# Mutating a nanobody against a bacterial heavy metal-binding domain-containing protein

The target was a bacterial heavy metal-binding domain-containing protein.

Target sequence: MTSNSLLDREIIGALGNVTGISATAASTDKGFRKAEQEALADIMRQGIQMGANAIVDLKMTTGSYEQQGSQWMVSKVVYYGTAVKV

Starting nanobody (numbered sequentially, like the target): QVQLVESGGGLVQAGGSLRLSCAASGRTFGLQIMGWFRQAPGKEREIVGAINGRGGSTYYADSVRGRVTISRDYAQNTVYLQMNSLKPEDTAVYYCAAQALLISYGLDQEGLYNYWGQGTQVTVSS

Predicted structure:
């Protein structure tokens, strides 16, 4: 992930917490990277729906579960943060 | 409802310079980040750089270190990519892209860009 110095504005309003969740339930490194991209896109869509023009305090976590009908554990990627107006 | 149109591509000799333009039209009010990506034959698309829509802060990928400059003309809703000291490996289709929401993390992530142009070909001859 590339560090970004483009946030050059002050927060003028906090709209609330926002999450983005991957559609892909990953079981491989390649699948996990795809899920990361999906979750980032999802949190952006959710933030826009809330009327935000920025997301701050962005963090990532995972949720793992046994895939139904399979012995394999899979993970979804979740990004979360604060939707704000700047 | 944002349209991005690149122009300024073409053939240029190694060591030369080229300026690409990206004109934005439609509902451009909420655009927060404008970026440039490129895709060389047989390679994945990669970020070249990006610019913040208000403060003018810029980011550049290491692969173009010191050779490119992104600037913005607010009156014309246009973003420029000035490329200097061009090399044959800079040959690619260059795409303009935009984010509608400011996220200060992951500027190289294509999934964060809501709008994309059609691309313009840049060919650098040796």

All structures and binding outcomes here were computed, and none was tested by experiment.

## Design 1: L101Q

Grafting L101Q onto the starting nanobody loosened its predicted grip on the target. The mutation made a hydrophobic CDR3 side chain polar, but neither version docked reliably, so no contact could explain the difference.

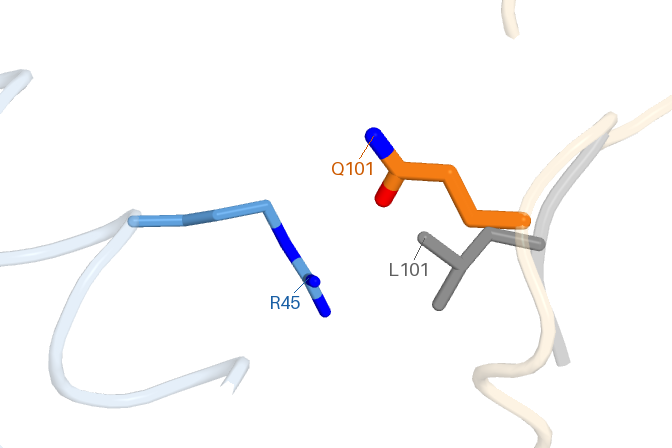
L101Q near target Arg45, with the old binder superimposed on the new pose (old side chain gray, new one orange, target residues blue). Here and below, any dashes link polar atoms that lie close in one sampled model; the text counts only contacts that most of the models share.

## Design 2: N52D

Introduced into CDR2, N52D improved the predicted affinity. A credible binding mode emerged, in which Asp52 formed a salt bridge with target Arg9. Aspartate is nearly the same shape as asparagine, so its negative charge was the likely cause. This design became the current lead.

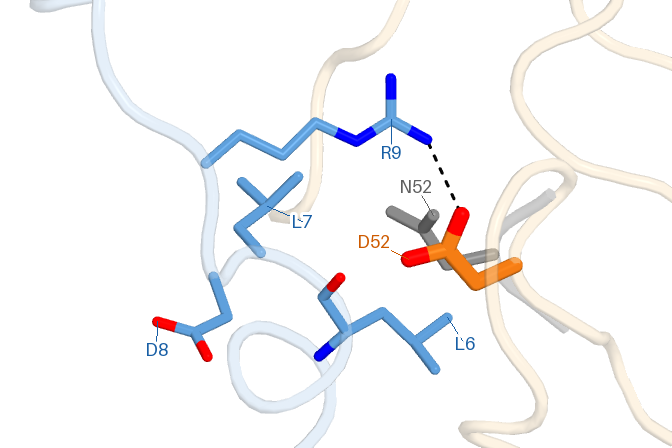
N52D beside target Leu6, Leu7, Asp8 and Arg9.

## Design 3: L101Y

With L101Y included, the binder was predicted to underperform the current lead. Leu101 had nestled between a target helix (Gly47, Ile48) and strand (Asn53, Ala54, Ile55). Tyrosine left the docking uncertain, perhaps because this largely nonpolar site could not accommodate its bulk or its hydroxyl.

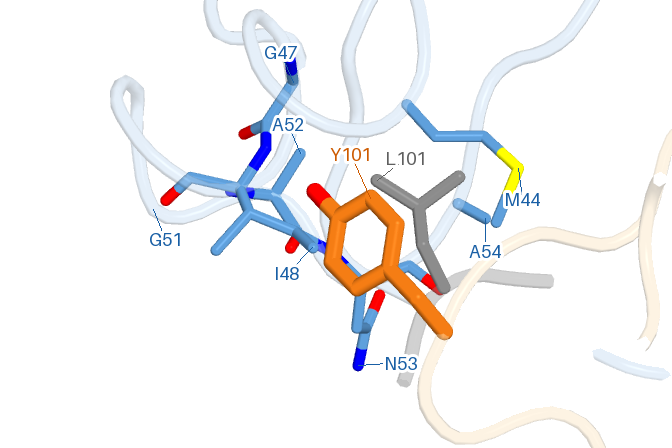
L101Y with target Met44, Gly47, Ile48 and Asn53.

## Design 4: Y105W

The Y105W form was predicted to perform on a par with the current lead. In CDR3, Tyr105 had rested against target Asn4, whereas tryptophan lay against target Leu58 and Tyr79, and binder Leu101 also reached target Met44. One set of contacts apparently replaced another, and the mutation was not kept.

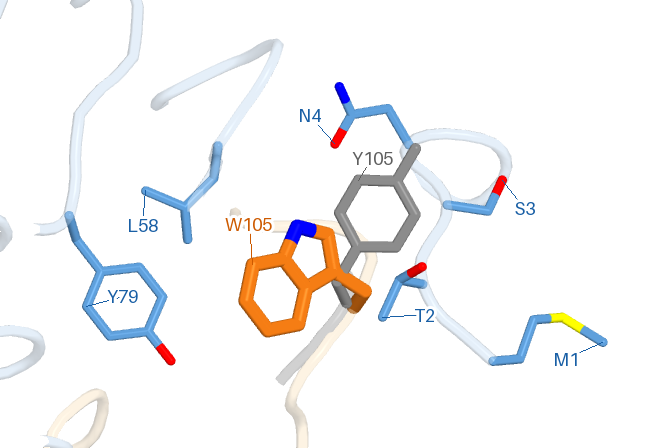
Y105W with target Asn4, Leu58 and Tyr79.

## Design 5: L107N

L107N was expected to leave binding essentially unchanged. Leu107 in CDR3 had leaned on target Ser3 and Leu6, and asparagine met target Met1 instead. The target's N-terminal loop thus seemed to tolerate a polar neighbor here. The current lead retained leucine.

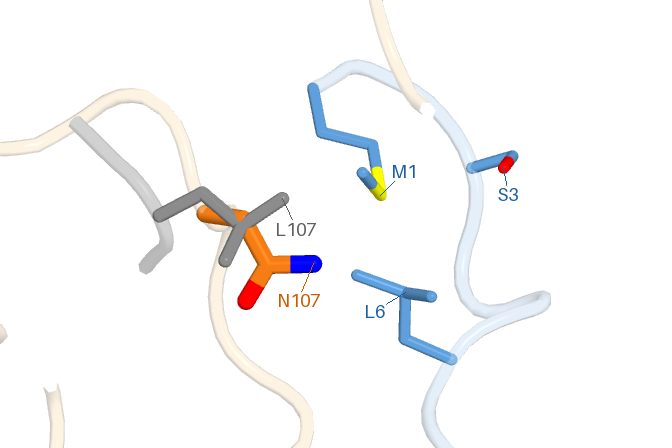
L107N with target Met1, Ser3 and Leu6.

## Design 6: D52N + A100D

Adding D52N + A100D to the current lead weakened its modelled hold. The reversion removed the charge that paired with target Arg9, while Asp100 put a charge where CDR3 alanine had grazed the hydrophobic target Ile48. No dependable complex remained, and either mutation could have contributed.

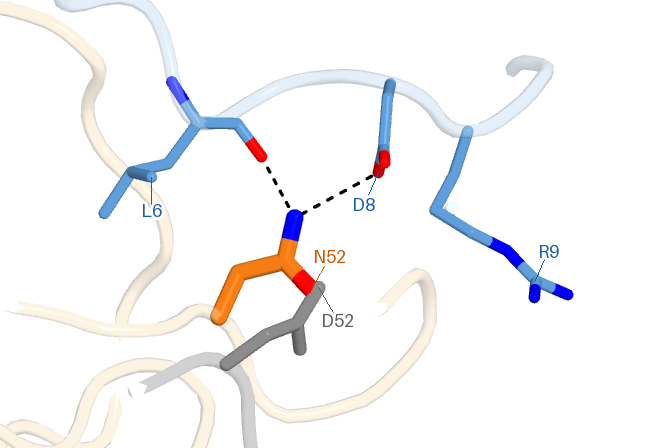
D52N with target Leu6, Asp8 and Arg9.

## Design 7: R54D + N114V

Together, R54D + N114V compromised the predicted affinity. Arg54 in CDR2 had lain against target Arg9, despite their like charges, and hydrogen-bonded to the backbone of target Val86. Asn114 in CDR3 had only brushed target Met44. Reversing the charge might have looked attractive, yet the variant lacked a reliable pose, and the two effects could not be separated.

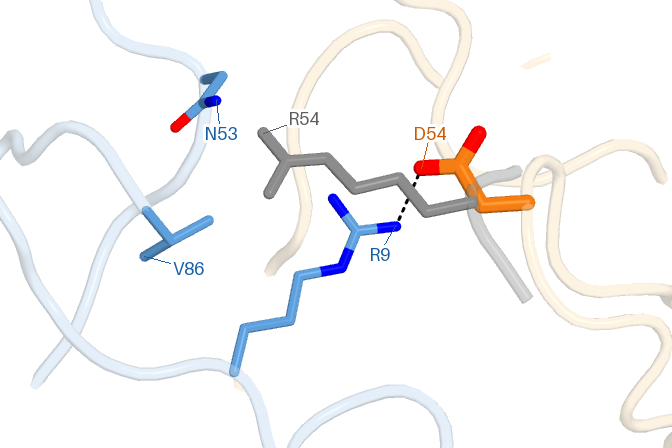
R54D with target Arg9, Asn53 and Val86.

## Design 8: D52A

A binder carrying D52A was predicted to fall short of the current lead. Alanine could not form the salt bridge to target Arg9, and the binding mode became uncertain. Like the original asparagine, this neutral residue pointed to the carboxylate as an anchor.

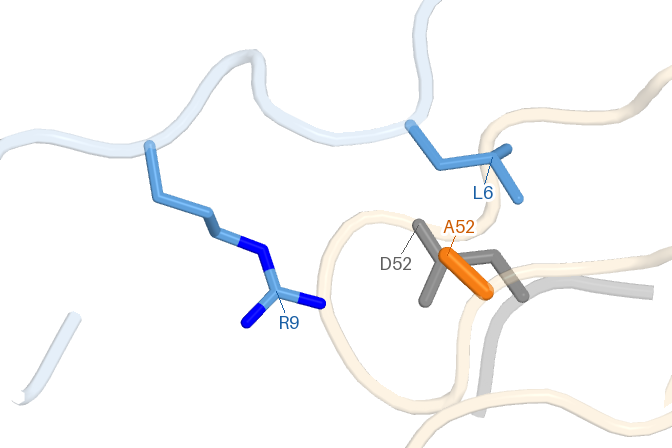
D52A with target Leu6 and Arg9.

## Design 9: L102G

The L102G form performed worse than the current lead in the prediction. Leu102 in CDR3 had packed against target Leu7, Arg9 and Ala54, while its backbone hydrogen-bonded to the backbone of target Asn53 and Ile55, as in a β-sheet. With glycine, no clear docking survived. Lost packing and added flexibility probably both undermined the strand pairing.

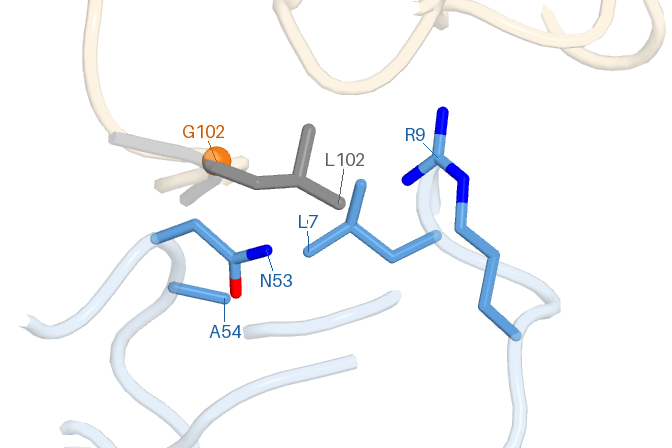
L102G with target Leu7, Arg9, Asn53 and Ala54.

## Design 10: L101R + G111D

L101R + G111D was expected to weaken binding severely, and no trustworthy pose resulted. Arginine replaced the leucine between the target's helix and strand, while aspartate replaced a CDR3 glycine that had skimmed target Leu40 and Met44. Both brought charge to nonpolar surfaces, where shedding water would be costly, so neither could be singled out.

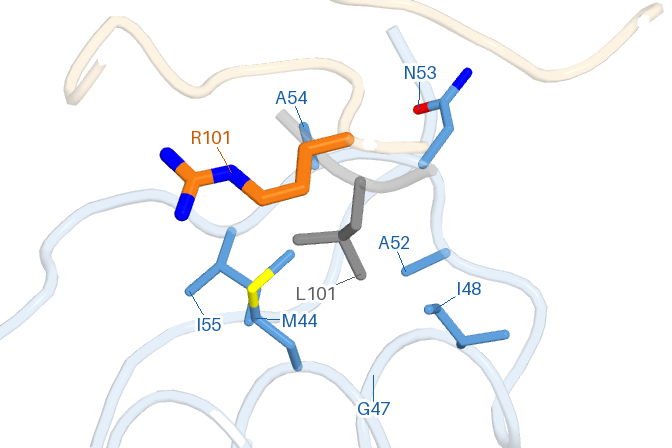
L101R overlaid on the earlier pose, with target Met44, Gly47, Ile48 and Ile55.

## Design 11: L101F + L112V

Grafting L101F + L112V onto the current lead left its predicted grip about the same. Phe101 preserved leucine's contacts and added target Met44 and Ala52. The shorter Val112, also in CDR3, kept target Leu40 but lost Met44. In CDR1, Gln32 traded a hydrogen bond with target Arg9 for one with the target's Asn53 backbone, and Ile33 met target Leu6.

Gains and losses may have cancelled, and the pair was not retained. The fit of phenylalanine suggested that tyrosine's difficulty had been its hydroxyl.

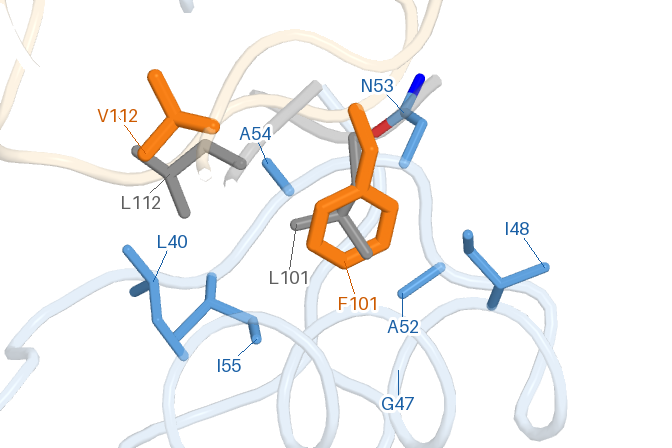
L101F + L112V with target Leu40, Gly47, Ile48, Ala52 and Ile55.

## Design 12: L101N

Introduced alone, L101N sharply reduced the predicted affinity. Leucine's packing around target Gly47, Ile48 and Ile55 gave way to an unresolved binding mode. Since asparagine is close to leucine in size, the result implied that this site needed a hydrophobic side chain.

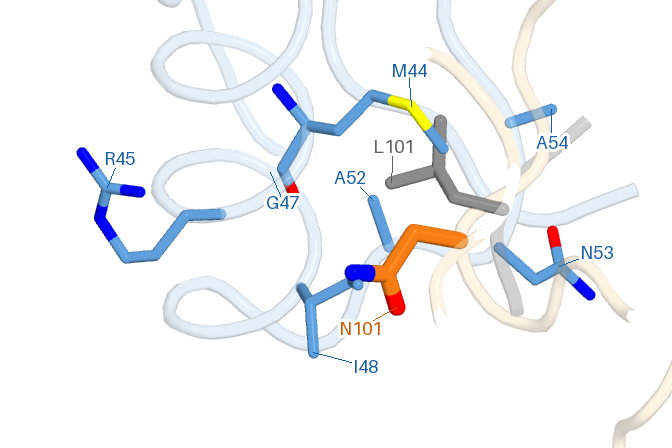
L101N overlaid on the earlier pose, with target Gly47, Ile48, Asn53 and Ala54.

## Design 13: S57G

With S57G, the binder was predicted to track the current lead closely. Ser57 in CDR2 had rested on target Leu6, whereas glycine made only glancing contact with target Ser5 and Leu6. The side chain seemed to matter little, and serine stayed.

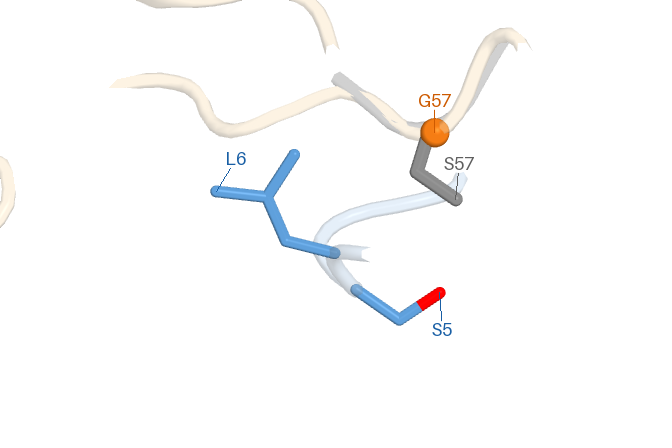
S57G with target Ser5 and Leu6.

## Design 14: L101K + S104N

The L101K + S104N form fared far worse than the current lead in the prediction and had no credible docking. Lysine brought charge to the nonpolar site of Leu101, while Ser104 in CDR3 had only lightly touched target Ser3 and Asn4. Earlier results made lysine the likelier cause, although it was not tested alone.

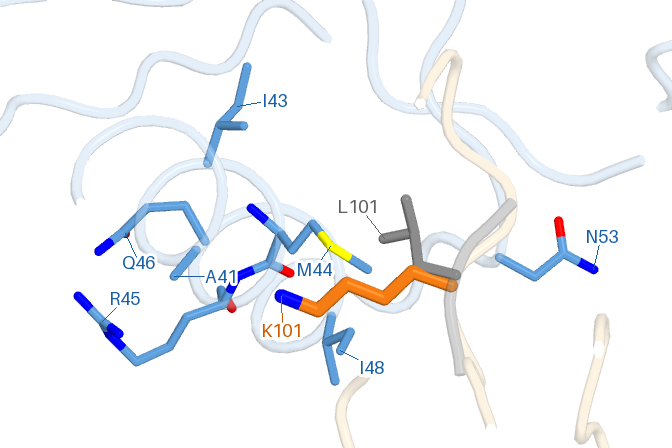
L101K overlaid on the earlier pose, with target Met44, Arg45, Ile48 and Asn53.

## Design 15: G53S + R54N

G53S + R54N was expected to make little difference to binding. In CDR2, Ser53 grazed target Arg9 as glycine had. Asn54 still packed against Arg9, losing both the charge repulsion and the hydrogen bond to target Val86. Binder Ile33 and Tyr59 gained contacts with target Leu6 and Ser3, respectively. Arg54 therefore appeared replaceable, but the current lead stood.

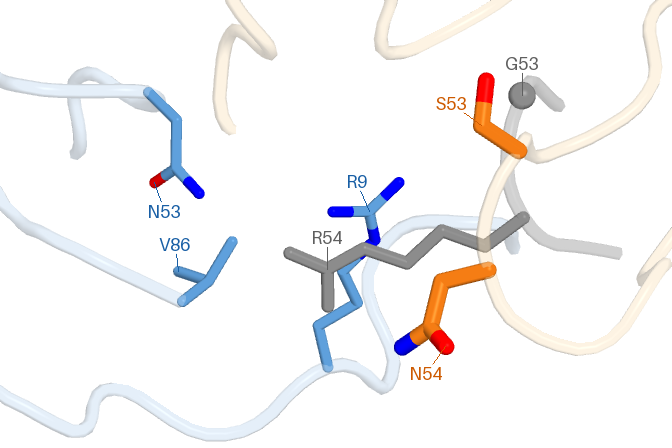
G53S + R54N with target Arg9, Asn53 and Val86.

## Design 16: Q32T + L101W

Adding Q32T + L101W greatly loosened the modelled grip, leaving the pose in doubt. Gln32 had hydrogen-bonded to target Arg9 and packed against target Asn53, contacts that the shorter threonine might not reach. Tryptophan may also have been too large for the space Leu101 had filled. The pairing left the cause open.

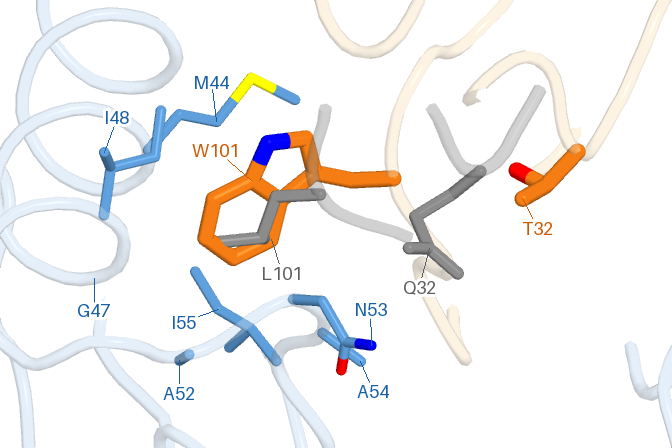
Q32T + L101W, with target Met44, Gly47, Ile48, Asn53 and Ile55 drawn.

## Design 17: D52P + L102I

Combined, D52P + L102I badly compromised the predicted affinity, and no reliable complex formed. Proline removed the charge facing target Arg9 and may have distorted CDR2. Isoleucine was a milder change to the leucine that had paired with the target's strand. Earlier losses of Asp52 made proline the main suspect.

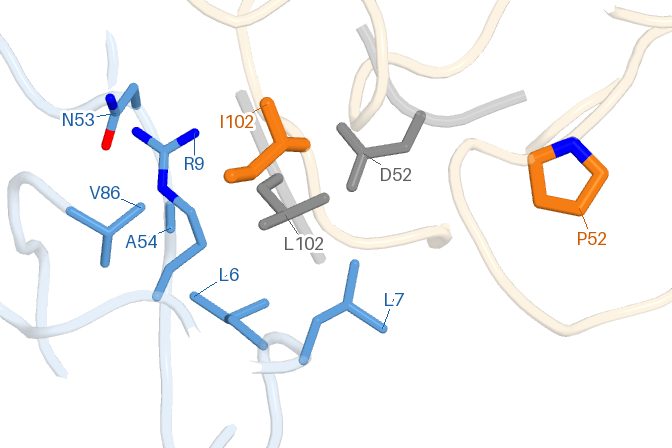
D52P + L102I with target Leu6, Leu7, Arg9, Asn53 and Ala54.

## Design 18: L102I + G111A

With L102I + G111A, the binder was predicted to outbind the current lead. Ile102 kept leucine's packing and both of its backbone partners, target Asn53 and Ile55. Ala111 brushed target Gln37 as well as Leu40 and Met44, and binder Asp52 gained contact with target Leu6.

The contacts changed little, so the benefit may have been conformational: β-branched isoleucine favors strands, and alanine is less flexible than glycine. Neither could be credited alone, although the result further implicated proline in Design 17. Both mutations entered the current lead.

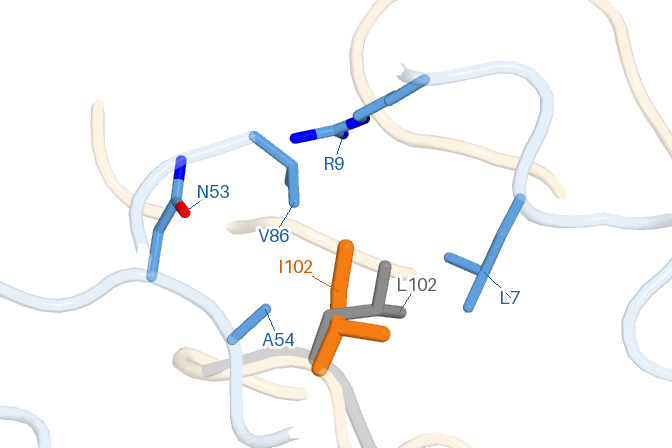
L102I with target Leu7, Arg9, Asn53 and Ala54.

## Design 19: S104P + G106L

The S104P + G106L form was predicted to perform far better than the current lead. Ser104 had shared a backbone hydrogen bond with target Asn4, whereas Pro104 packed against target Leu7. Gly106 had made no lasting contact, and leucine lightly touched target Asn4, Leu40 and Leu58. Binder Tyr59, Leu101 and Tyr105 gained packing with target Asn4, Met44 and Ser5, respectively. Binder Ile102 lost target Ala54, and Ile103 lost target Met44.

These modest exchanges did not fully explain so large a gain. Adding proline and removing glycine may together have stiffened CDR3 in a suitable shape. Both mutations were kept.

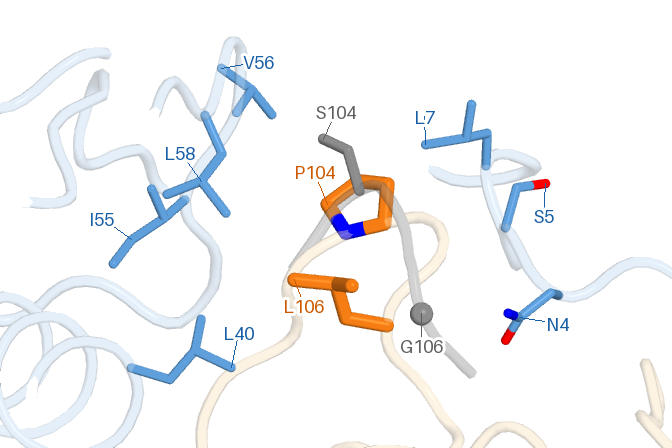
S104P + G106L with target Asn4, Ser5, Leu7, Leu40 and Leu58.

## What the predictions favored

Design 19 was the best overall, carrying N52D + L102I + S104P + G106L + G111A. Its predicted binding far exceeded that of the starting nanobody, although the interface was modelled with only moderate confidence.

Final sequence: QVQLVESGGGLVQAGGSLRLSCAASGRTFGLQIMGWFRQAPGKEREIVGAIDGRGGSTYYADSVRGRVTISRDYAQNTVYLQMNSLKPEDTAVYYCAAQALIIPYLLDQEALYNYWGQGTQVTVSS

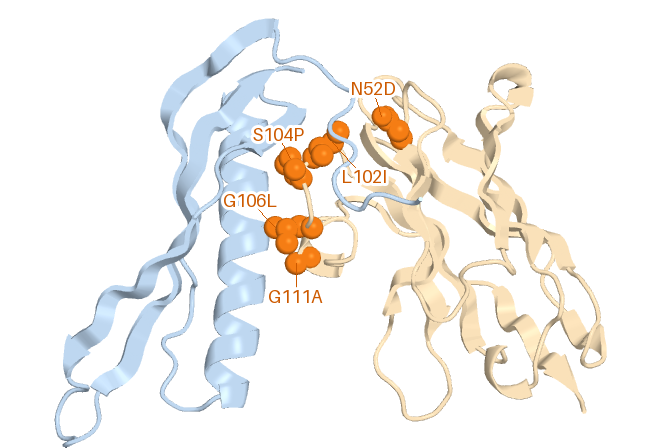
The final complex, with the target pale blue, the binder pale orange and side chains that differ from the start as orange spheres.

The predictions favored three central features in a binder. The first was aspartate at position 52, paired with target Arg9, which binder Gln32 also hydrogen-bonded. The second was leucine, or possibly phenylalanine, at 101, between the target's helix and strand. The third was a branched hydrophobic residue at 102, with its backbone bonded to target Asn53 and Ile55.

Around this core, the models favored a nonpolar and probably stiffer CDR3, with Pro104, Leu106 and Ala111, each tested only as part of a pair. Binder Ile103 covered target Ile55 and Leu58, and Gln109, Leu112 and Asn114 lined the target's helix from Gln37 to Met44. Tyr105 bonded to the backbone of target Asn4, while binder positions 57, 105 and 107 each tolerated a substitution.

The changes to avoid, by these predictions, were loss of the charge at 52, glycine at 102, and polar side chains, including tyrosine, at 101. Charged residues or tryptophan at 101, and aspartate at 54, 100 or 111, were also suspect, though each was seen only alongside a second mutation.